Client: A leucine in a loop of NikD, the nickel import system ATP-binding protein, lies against several strands of my minibinder.

The target is: MSETILEVTDLKTQFYTERGVVRAVDGVSFDVKQGEIVGLVGESGAGKSVTTSSVMRLIEEPGEVVGGEVDYMGRTIVGFDDTGEELVPRDDMLSESEMREDVRGNEIAIIFQDPMESLNPVYTVGGQVKEFIEINRDIDGKEAKAEAIEMLRRVGIPEAAERYDDYPHEFSGGMRQRVLIAMALGCRPNLIIADEPTTALDVTVEGQILELVDDLQEEFGTSFIWVTHDMGVVAEICDRVNVMYLGQIVEQGPVDEIFHDTQHPYTEALLNSIPRPDRTVGDLEPIEGTMPGAMNPPSGCRFHPRCPDAREPCREVAPEFRVAAETADGSPHRAACLKHEDVGYWDAGPLDSGASETTPAGADAAAEEGER

The starting binder is: DDPDFDISVWMKENMPGIWSAMAAVIDPKTEQAEHLNLGQTRDKDLSRAFLIRRARDYLRENR

Predicted structure:
Amino acid sequence: MSETILEVTDLKTQFYTERGVVRAVDGVSFDVKQGEIVGLVGESGAGKSVTTSSVMRLIEEPGEVVGGEVDYMGRTIVGFDDTGEELVPRDDMLSESEMREDVRGNEIAIIFQDPMESLNPVYTVGGQVKEFIEINRDIDGKEAKAEAIEMLRRVGIPEAAERYDDYPHEFSGGMRQRVLIAMALGCRPNLIIADEPTTALDVTVEGQILELVDDLQEEFGTSFIWVTHDMGVVAEICDRVNVMYLGQIVEQGPVDEIFHDTQHPYTEALLNSIPRPDRTVGDLEPIEGTMPGAMNPPSGCRFHPRCPDAREPCREVAPEFRVAAETADGSPHRAACLKHEDVGYWDAGPLDSGASETTPAGADAAAEEGER
Amino acid sequence: DDPDFDISVWMKENMPGIWSAMAAVIDPKTEQAEHLNLGQTRDKDLSRAFLIRRARDYLRENR
Repeated sequence: MSETILEVTDLKTQFYTERGVVRAVDGVSFDVKQGEIVGLVGESGAGKSVTTSSVMRLIEEPGEVVGGEVDYMGRTIVGFDDTGEELVPRDDMLSESEMREDVRGNEIAIIFQDPMESLNPVYTVGGQVKEFIEINRDIDGKEAKAEAIEMLRRVGIPEAAERYDDYPHEFSGGMRQRVLIAMALGCRPNLIIADEPTTALDVTVEGQILELVDDLQEEFGTSFIWVTHDMGVVAEICDRVNVMYLGQIVEQGPVDEIFHDTQHPYTEALLNSIPRPDRTVGDLEPIEGTMPGAMNPPSGCRFHPRCPDAREPCREVAPEFRVAAETADGSPHRAACLKHEDVGYWDAGPLDSGASETTPAGADAAAEEGER
Repeated sequence: DDPDFDISVWMKENMPGIWSAMAAVIDPKTEQAEHLNLGQTRDKDLSRAFLIRRARDYLRENR
């Protein structure tokens, strides 16, 4: 039985604007078990980055974590007491000093996609990796240097021992991104939040980094939250997946169940939008429509305006996030879709399927446009 | 020439002596918020104008 190392419960994070309140994360719950790789996926704007930043307590004005709980191995990162008049931060939350010194970097590390100046130009790349390791691990300078060289080699830096003494301007943007990955992984934290860490890298380098992730998971029991829009990466490395839509998790379960027994129409649309080995590029279907605004989200199911399976209850009834299918190992496969509830979904007719159903007999042009 | 995003930026000491440059970006068209990490540095005094420019560059590259 794997131990839970991170538990996120009903997390809510809002941003205050002149136009109103943006509910960027609006009741998100998930956990991470020791040695587990958990995916966090969805379209841009779904709340993925706000979720991970909230977990690390990096949200500042105009944003605010306004509710929920984040527990890391029995330590409270985020928590609230309800006084009856307001929610107040719990007294046992980690101090900012404790977060800075005891959590960020050495227990929970974040890998960000790096714009150009994360490395200090007046110090060597290798020296910075070594120093980052020394700050976060109890090893001597010779060991730290050896580890820095090894991590640079493992993220695909050619001639890592020689390039240890190079400066950041001698590295491409993609190479600097790999250096940042090496810095975080070299610290051997228990949990790594990887926020689109390989998006700018070519497929060969991405493969090297994914192999390193597997090695750390196997060797040290390292856990990961992998934030990405690339469902191919998710299929390759994740154990469980959380699908986010408009500030909420709409489907959650083992990766094989998500891909092969999908329970939410949004997830199905995401899967149909990715390249697959058995499809040509022209077969991909983009997700129709655009994500609605987070200030005034749609009533009922938030996906209903874009859902091909929408029915009248979907306009008015918010779906519960509940067990939607059985899995081979008994782990839960949950979805927030009225198809799985006793609210009259199946008794109603499709809302706006008439355009598809009323295609005239002479609509061979639509079929011919799709044929090669 | 850039979209009219509502962008807030700040520097936070994320680890001892290491500062994260952060942004909150709100798109007035989509009414959605993003939280961006613009990088880590030991230079706590990066200018607000510089950080806003980085956030806009990120948004152009990833939209």

Consultant: That is target Leu58. All structures and outcomes here are computed, not measured. Mutated residues are the binder's, and their contact partners are the target's.

Client: Proline 28 has no steady target contact. How does proline 28 to lysine affect the bound state?

Consultant: It is predicted to be stabilised, so this becomes the baseline. Lys28 reaches from its loop to Arg19, and that packing may explain the gain.

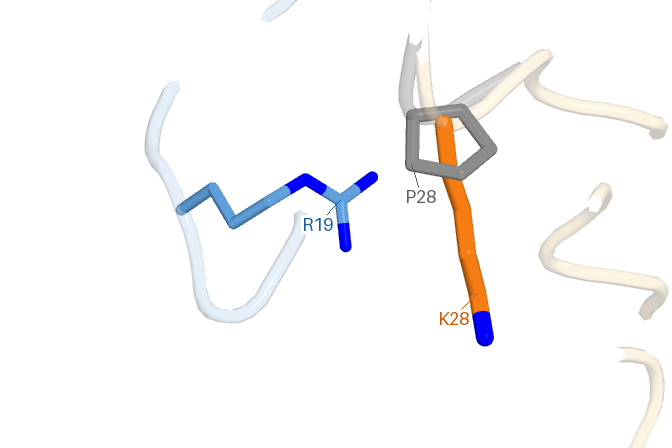
Proline 28 to lysine by Arg19, with the old side chain gray, the new orange and target residues blue. Throughout, dashed lines are the polar contacts of just the one model drawn; some don't hold up in repeat predictions, and the text doesn't count them.

Client: Leucine 38 only grazes Glu117. Does leucine 38 to lysine make the binder less effective or more?

Consultant: Far less effective, by prediction. No reliable pose emerges, so contacts cannot explain it, though the site may tolerate charge poorly.

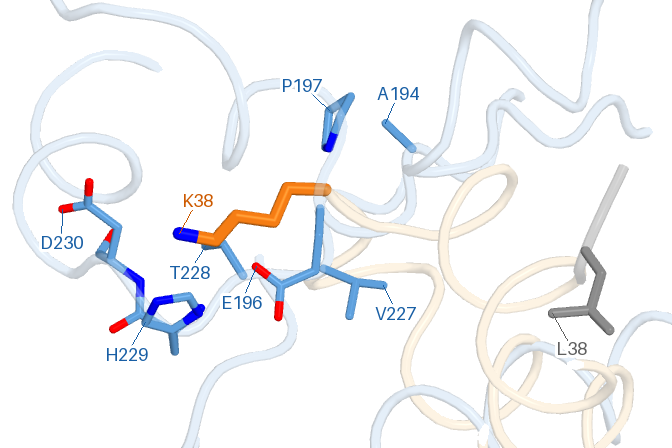
Leucine 38 to lysine, overlaid on the baseline pose near target Glu196, His229 and Asp230.

Client: Lysine 12 touches Leu58 and forms salt bridges with Glu60 and Glu96, near Arg104. What happens with lysine 12 to glutamate?

Consultant: Predicted binding drops sharply. Glu12 still touches Leu58 but faces both glutamates, probably turning attraction into repulsion.

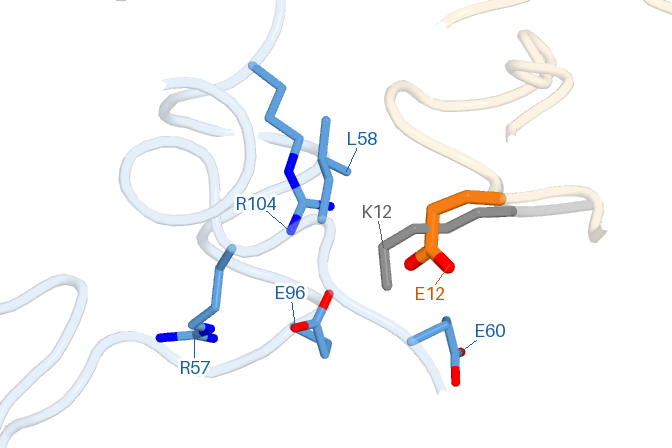
Lysine 12 to glutamate among target Leu58, Glu60, Glu96 and Arg104.

Client: Take proline 16 to aspartate, glutamine 40 to isoleucine and threonine 41 to histidine. The proline touches Arg100, Glu101 and Ile135; the glutamine grazes Phe112, Ser118 and Phe132, and the threonine Asn120. Would a colleague be right to expect weaker binding, or stronger?

Consultant: Weaker, as modelled. Asp16 pairs with Arg100 but sits near Glu101, Ile40 meets Phe132, and His41 grazes Asn120. Repulsion and lost proline packing may contribute, but no mutation is isolated.

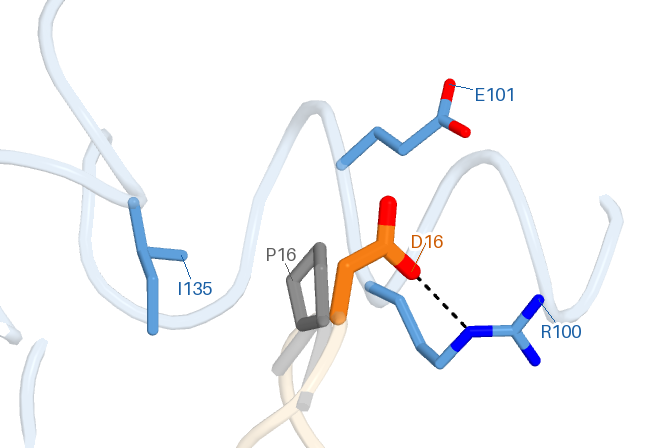
Proline 16 to aspartate beside target Arg100, Glu101 and Ile135.

Client: Back at the residue grazing Glu117, say whether leucine 38 to valine hurts or helps.

Consultant: It hurts predicted binding. Val38 has no steady contact, although binder Glu34 gains hydrogen bonds to Ser44 and Gly45. Perhaps this position needs both leucine's reach and its nonpolar character.

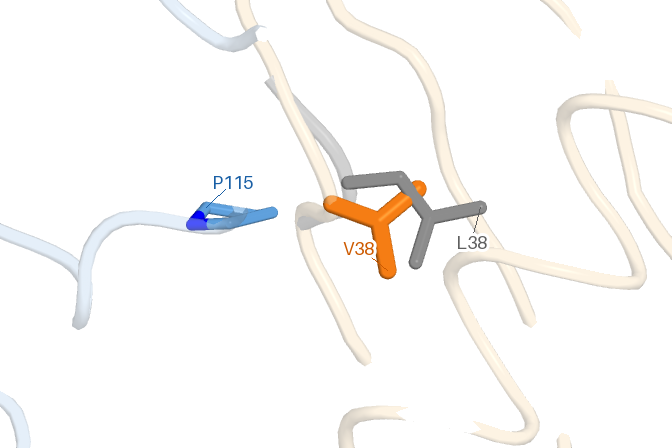
Leucine 38 to valine near target Pro115.

Client: In the binder's helix, arginine 54 forms a salt bridge with Glu117. Would arginine 54 to tyrosine improve on the baseline?

Consultant: No, it is a predicted setback. Tyr54 lies against Pro115 and Met116 and hydrogen-bonds to the latter's backbone, which apparently does not repay the lost salt bridge in this pose.

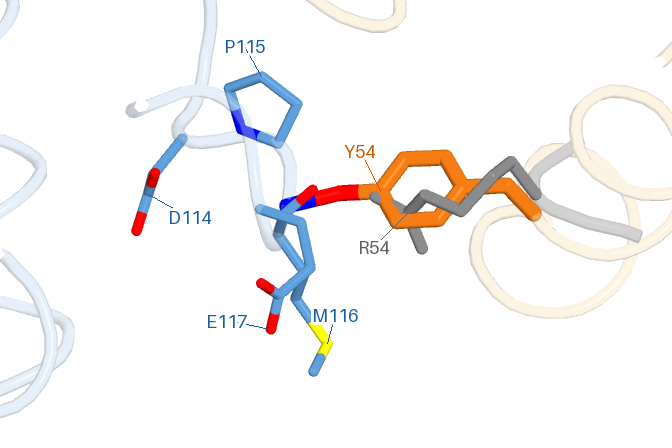
Arginine 54 to tyrosine beside target Pro115, Met116 and Glu117.

Client: Further along the helix, tyrosine 58 brushes Gln113. How would you characterise the impact of tyrosine 58 to arginine?

Consultant: The modelled bound state is greatly destabilised, with no dependable pose. Such a faint original contact does not explain the loss.

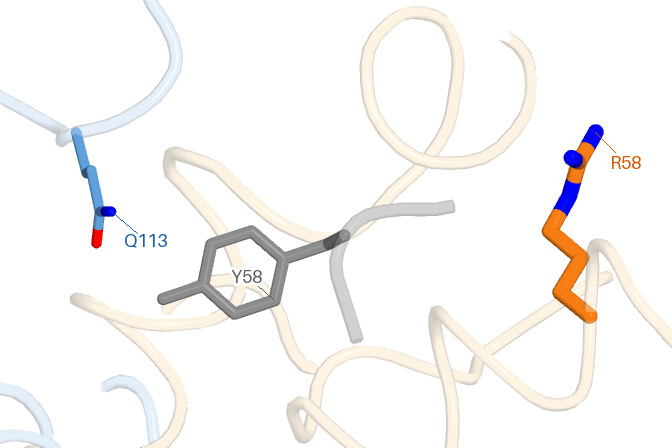
Tyrosine 58 to arginine, overlaid on the baseline pose near target Gln113.

Client: Consider glutamate 13 to arginine, methionine 15 to phenylalanine and histidine 35 to phenylalanine. The glutamate touches Arg100, and the methionine Arg104 and Phe132. The histidine hydrogen-bonds to Ser49 and Ser53 amid Val50, Leu58 and Ile59. Is this variant less effective or more?

Consultant: It is predicted to be far less effective. Arg13 puts positive charge beside Arg100, binder Phe15 adds contact with Gly105, and Phe35 still packs but loses the serine hydrogen bonds. Repulsion and lost bonds are plausible causes that cannot be separated here.

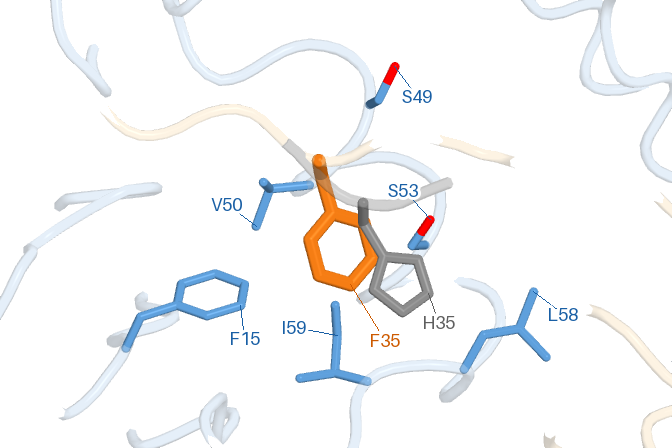
Histidine 35 to phenylalanine among target Phe15, Ser49, Val50, Ser53 and Ile59.

Client: Alanine 24, on the binder's second strand, touches target Phe15 and Pro62. What happens with alanine 24 to phenylalanine?

Consultant: Binding is expected to go up, and this becomes the baseline. Phe24 covers Phe15, Thr17 and Val22. The pose shifts, and binder Trp10 gains contacts with Phe15, Ile59 and the Leu58 backbone. The ring probably fills a largely nonpolar patch better than a methyl group.

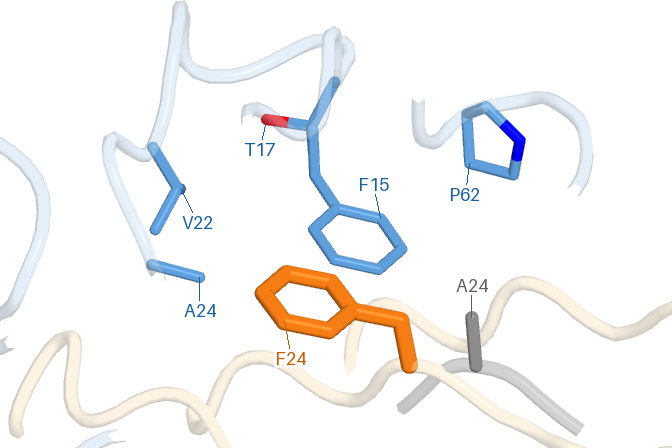
Alanine 24 to phenylalanine near target Phe15, Thr17, Val22 and Pro62.

Client: Now take glutamate 13 to tyrosine, asparagine 14 to tryptophan and alanine 33 to tryptophan. The glutamate pairs with Arg100, the asparagine touches Leu58, and both backbones bond to Arg104. The alanine skims Val22, Gly45 and Ala294. Should my colleague expect poorer binding, or better?

Consultant: Predicted binding is comparable, so the baseline stays. Tyr13 gives up the salt bridge, Trp14 reaches Met56 and Ile110, and Trp33 spreads over Val22, Val50 and their neighbours. Binder Glu31 loses its backbone bond to Ala294, so gains and losses may cancel.

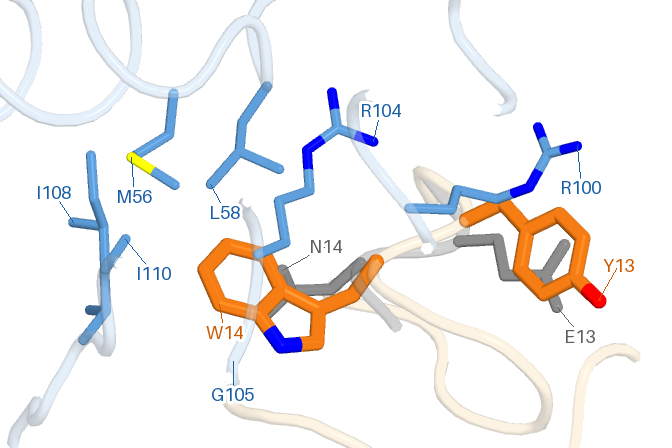
Asparagine 14 to tryptophan and glutamate 13 to tyrosine near target Met56, Leu58, Arg100, Arg104 and Ile110.

Client: Aspartate 6 forms a salt bridge with Arg19. Does aspartate 6 to alanine hurt or help?

Consultant: Neither, by prediction, so Asp6 stays. Ala6 hardly reaches Arg19, suggesting that the bridge contributes little.

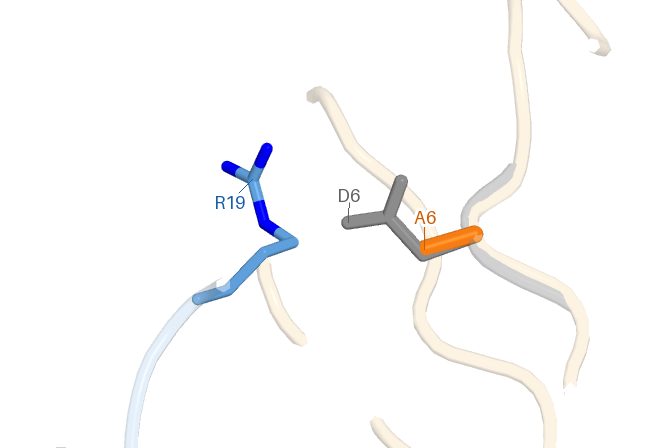
Aspartate 6 to alanine beside target Arg19.

Client: Lysine 12 pairs with Glu60 and Glu96, proline 16 touches Arg100, and glutamate 31 pairs with Arg19 and bonds to Ala294. Would lysine 12 to threonine, proline 16 to tyrosine and glutamate 31 to serine together improve our hit?

Consultant: No, they are a large predicted setback. Thr12 hydrogen-bonds to Glu60, Tyr16 only skims Arg100 and Ile135, and Ser31 keeps the backbone bond. Losing lysine's salt bridges is a likely cause, given the Glu12 variant, but the other mutations may share the blame.

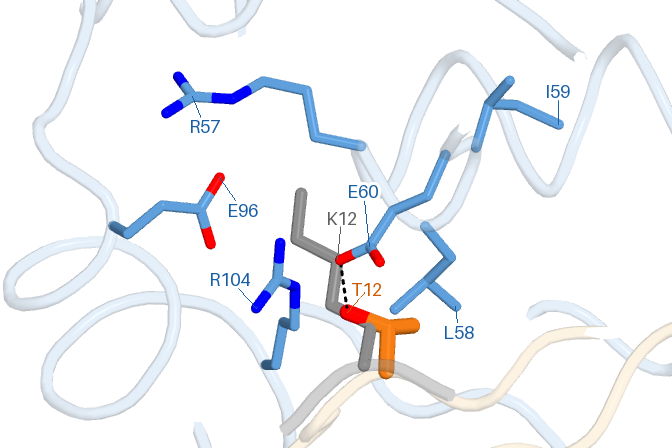
Lysine 12 to threonine among target Leu58, Glu60 and Glu96.

Client: Serine 8 touches Pro62, asparagine 14 meets Leu58 and Arg104, and arginine 54 now touches only Met116. What is the combined impact of serine 8 to tyrosine, asparagine 14 to tyrosine and arginine 54 to valine?

Consultant: The computed bound state is stabilised, and all three enter the baseline. Tyr8 touches Thr17 and Pro62 and hydrogen-bonds to the Glu18 backbone. Tyr14 nestles among Met56, Leu58 and Arg104, bonding to the Ile110 backbone. Val54 meets Pro115 and Met116, with no salt bridge to forfeit this time. Added packing probably helps, though this variant cannot assign credit.

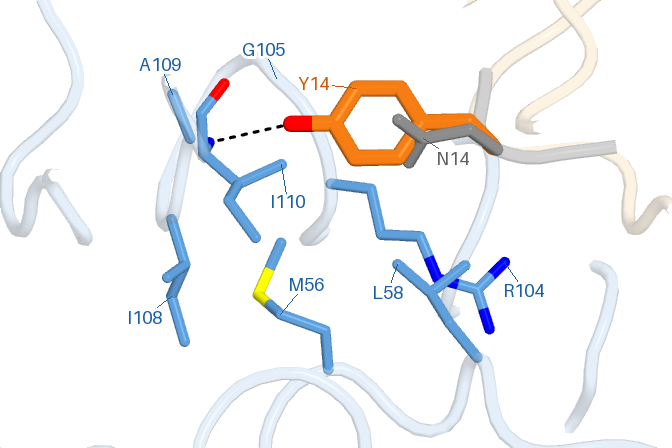
Asparagine 14 to tyrosine among target Met56, Leu58, Arg104 and Ile110.

Client: Given that packing and the bond to Ile110, does reverting tyrosine 14 to asparagine change the binder's effectiveness?

Consultant: It is predicted to be equally effective, and the baseline keeps Tyr14. Asn14 again touches Leu58 and bonds to Arg104. The preceding gain therefore probably comes from Tyr8, Val54 or both.

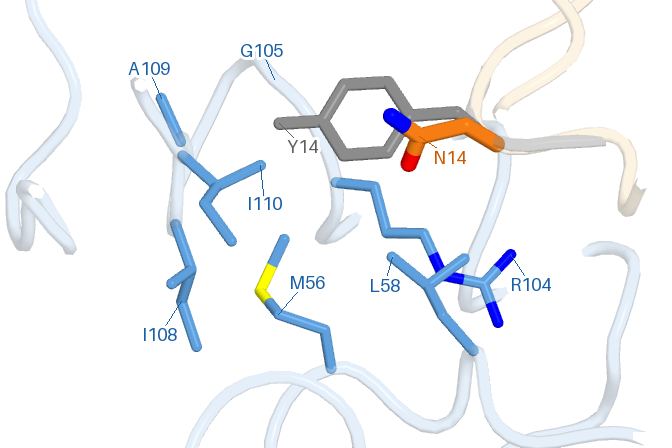
Tyrosine 14 to asparagine among target Met56, Leu58, Arg104 and Ile110.

Client: Which design is best overall?

Consultant: The one carrying Tyr8, Tyr14, Phe24, Lys28 and Val54, which has a confidently modelled interface and far better predicted binding than the start: DDPDFDIYVWMKEYMPGIWSAMAFVIDKKTEQAEHLNLGQTRDKDLSRAFLIRVARDYLRENR

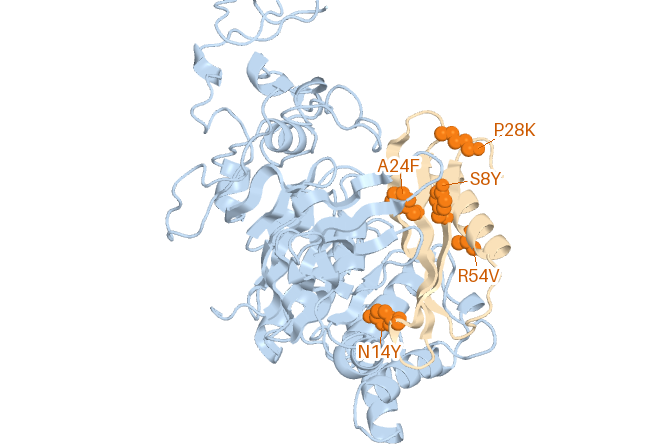
The final complex, with the target pale blue, the binder pale orange and side chains that differ from the start as orange spheres.

Client: What does this target want from a binder?

Consultant: The predictions favour lysine at binder position 12, facing target Glu60 and Glu96, an aromatic ring at 24 over target Phe15 and Val22, and lysine at 28. They also favour keeping binder Leu38 and Tyr58, for less clear reasons. Support for Tyr8, Val54, Pro16 and a hydrogen-bonding His35 comes only from combined mutations, while positions 6 and 14 appear tolerant.

They argue against negative charge at 12, lysine or valine at 38, arginine at 58, and tyrosine at 54 where it displaces a salt bridge. Extra contact alone does not guarantee better predicted binding.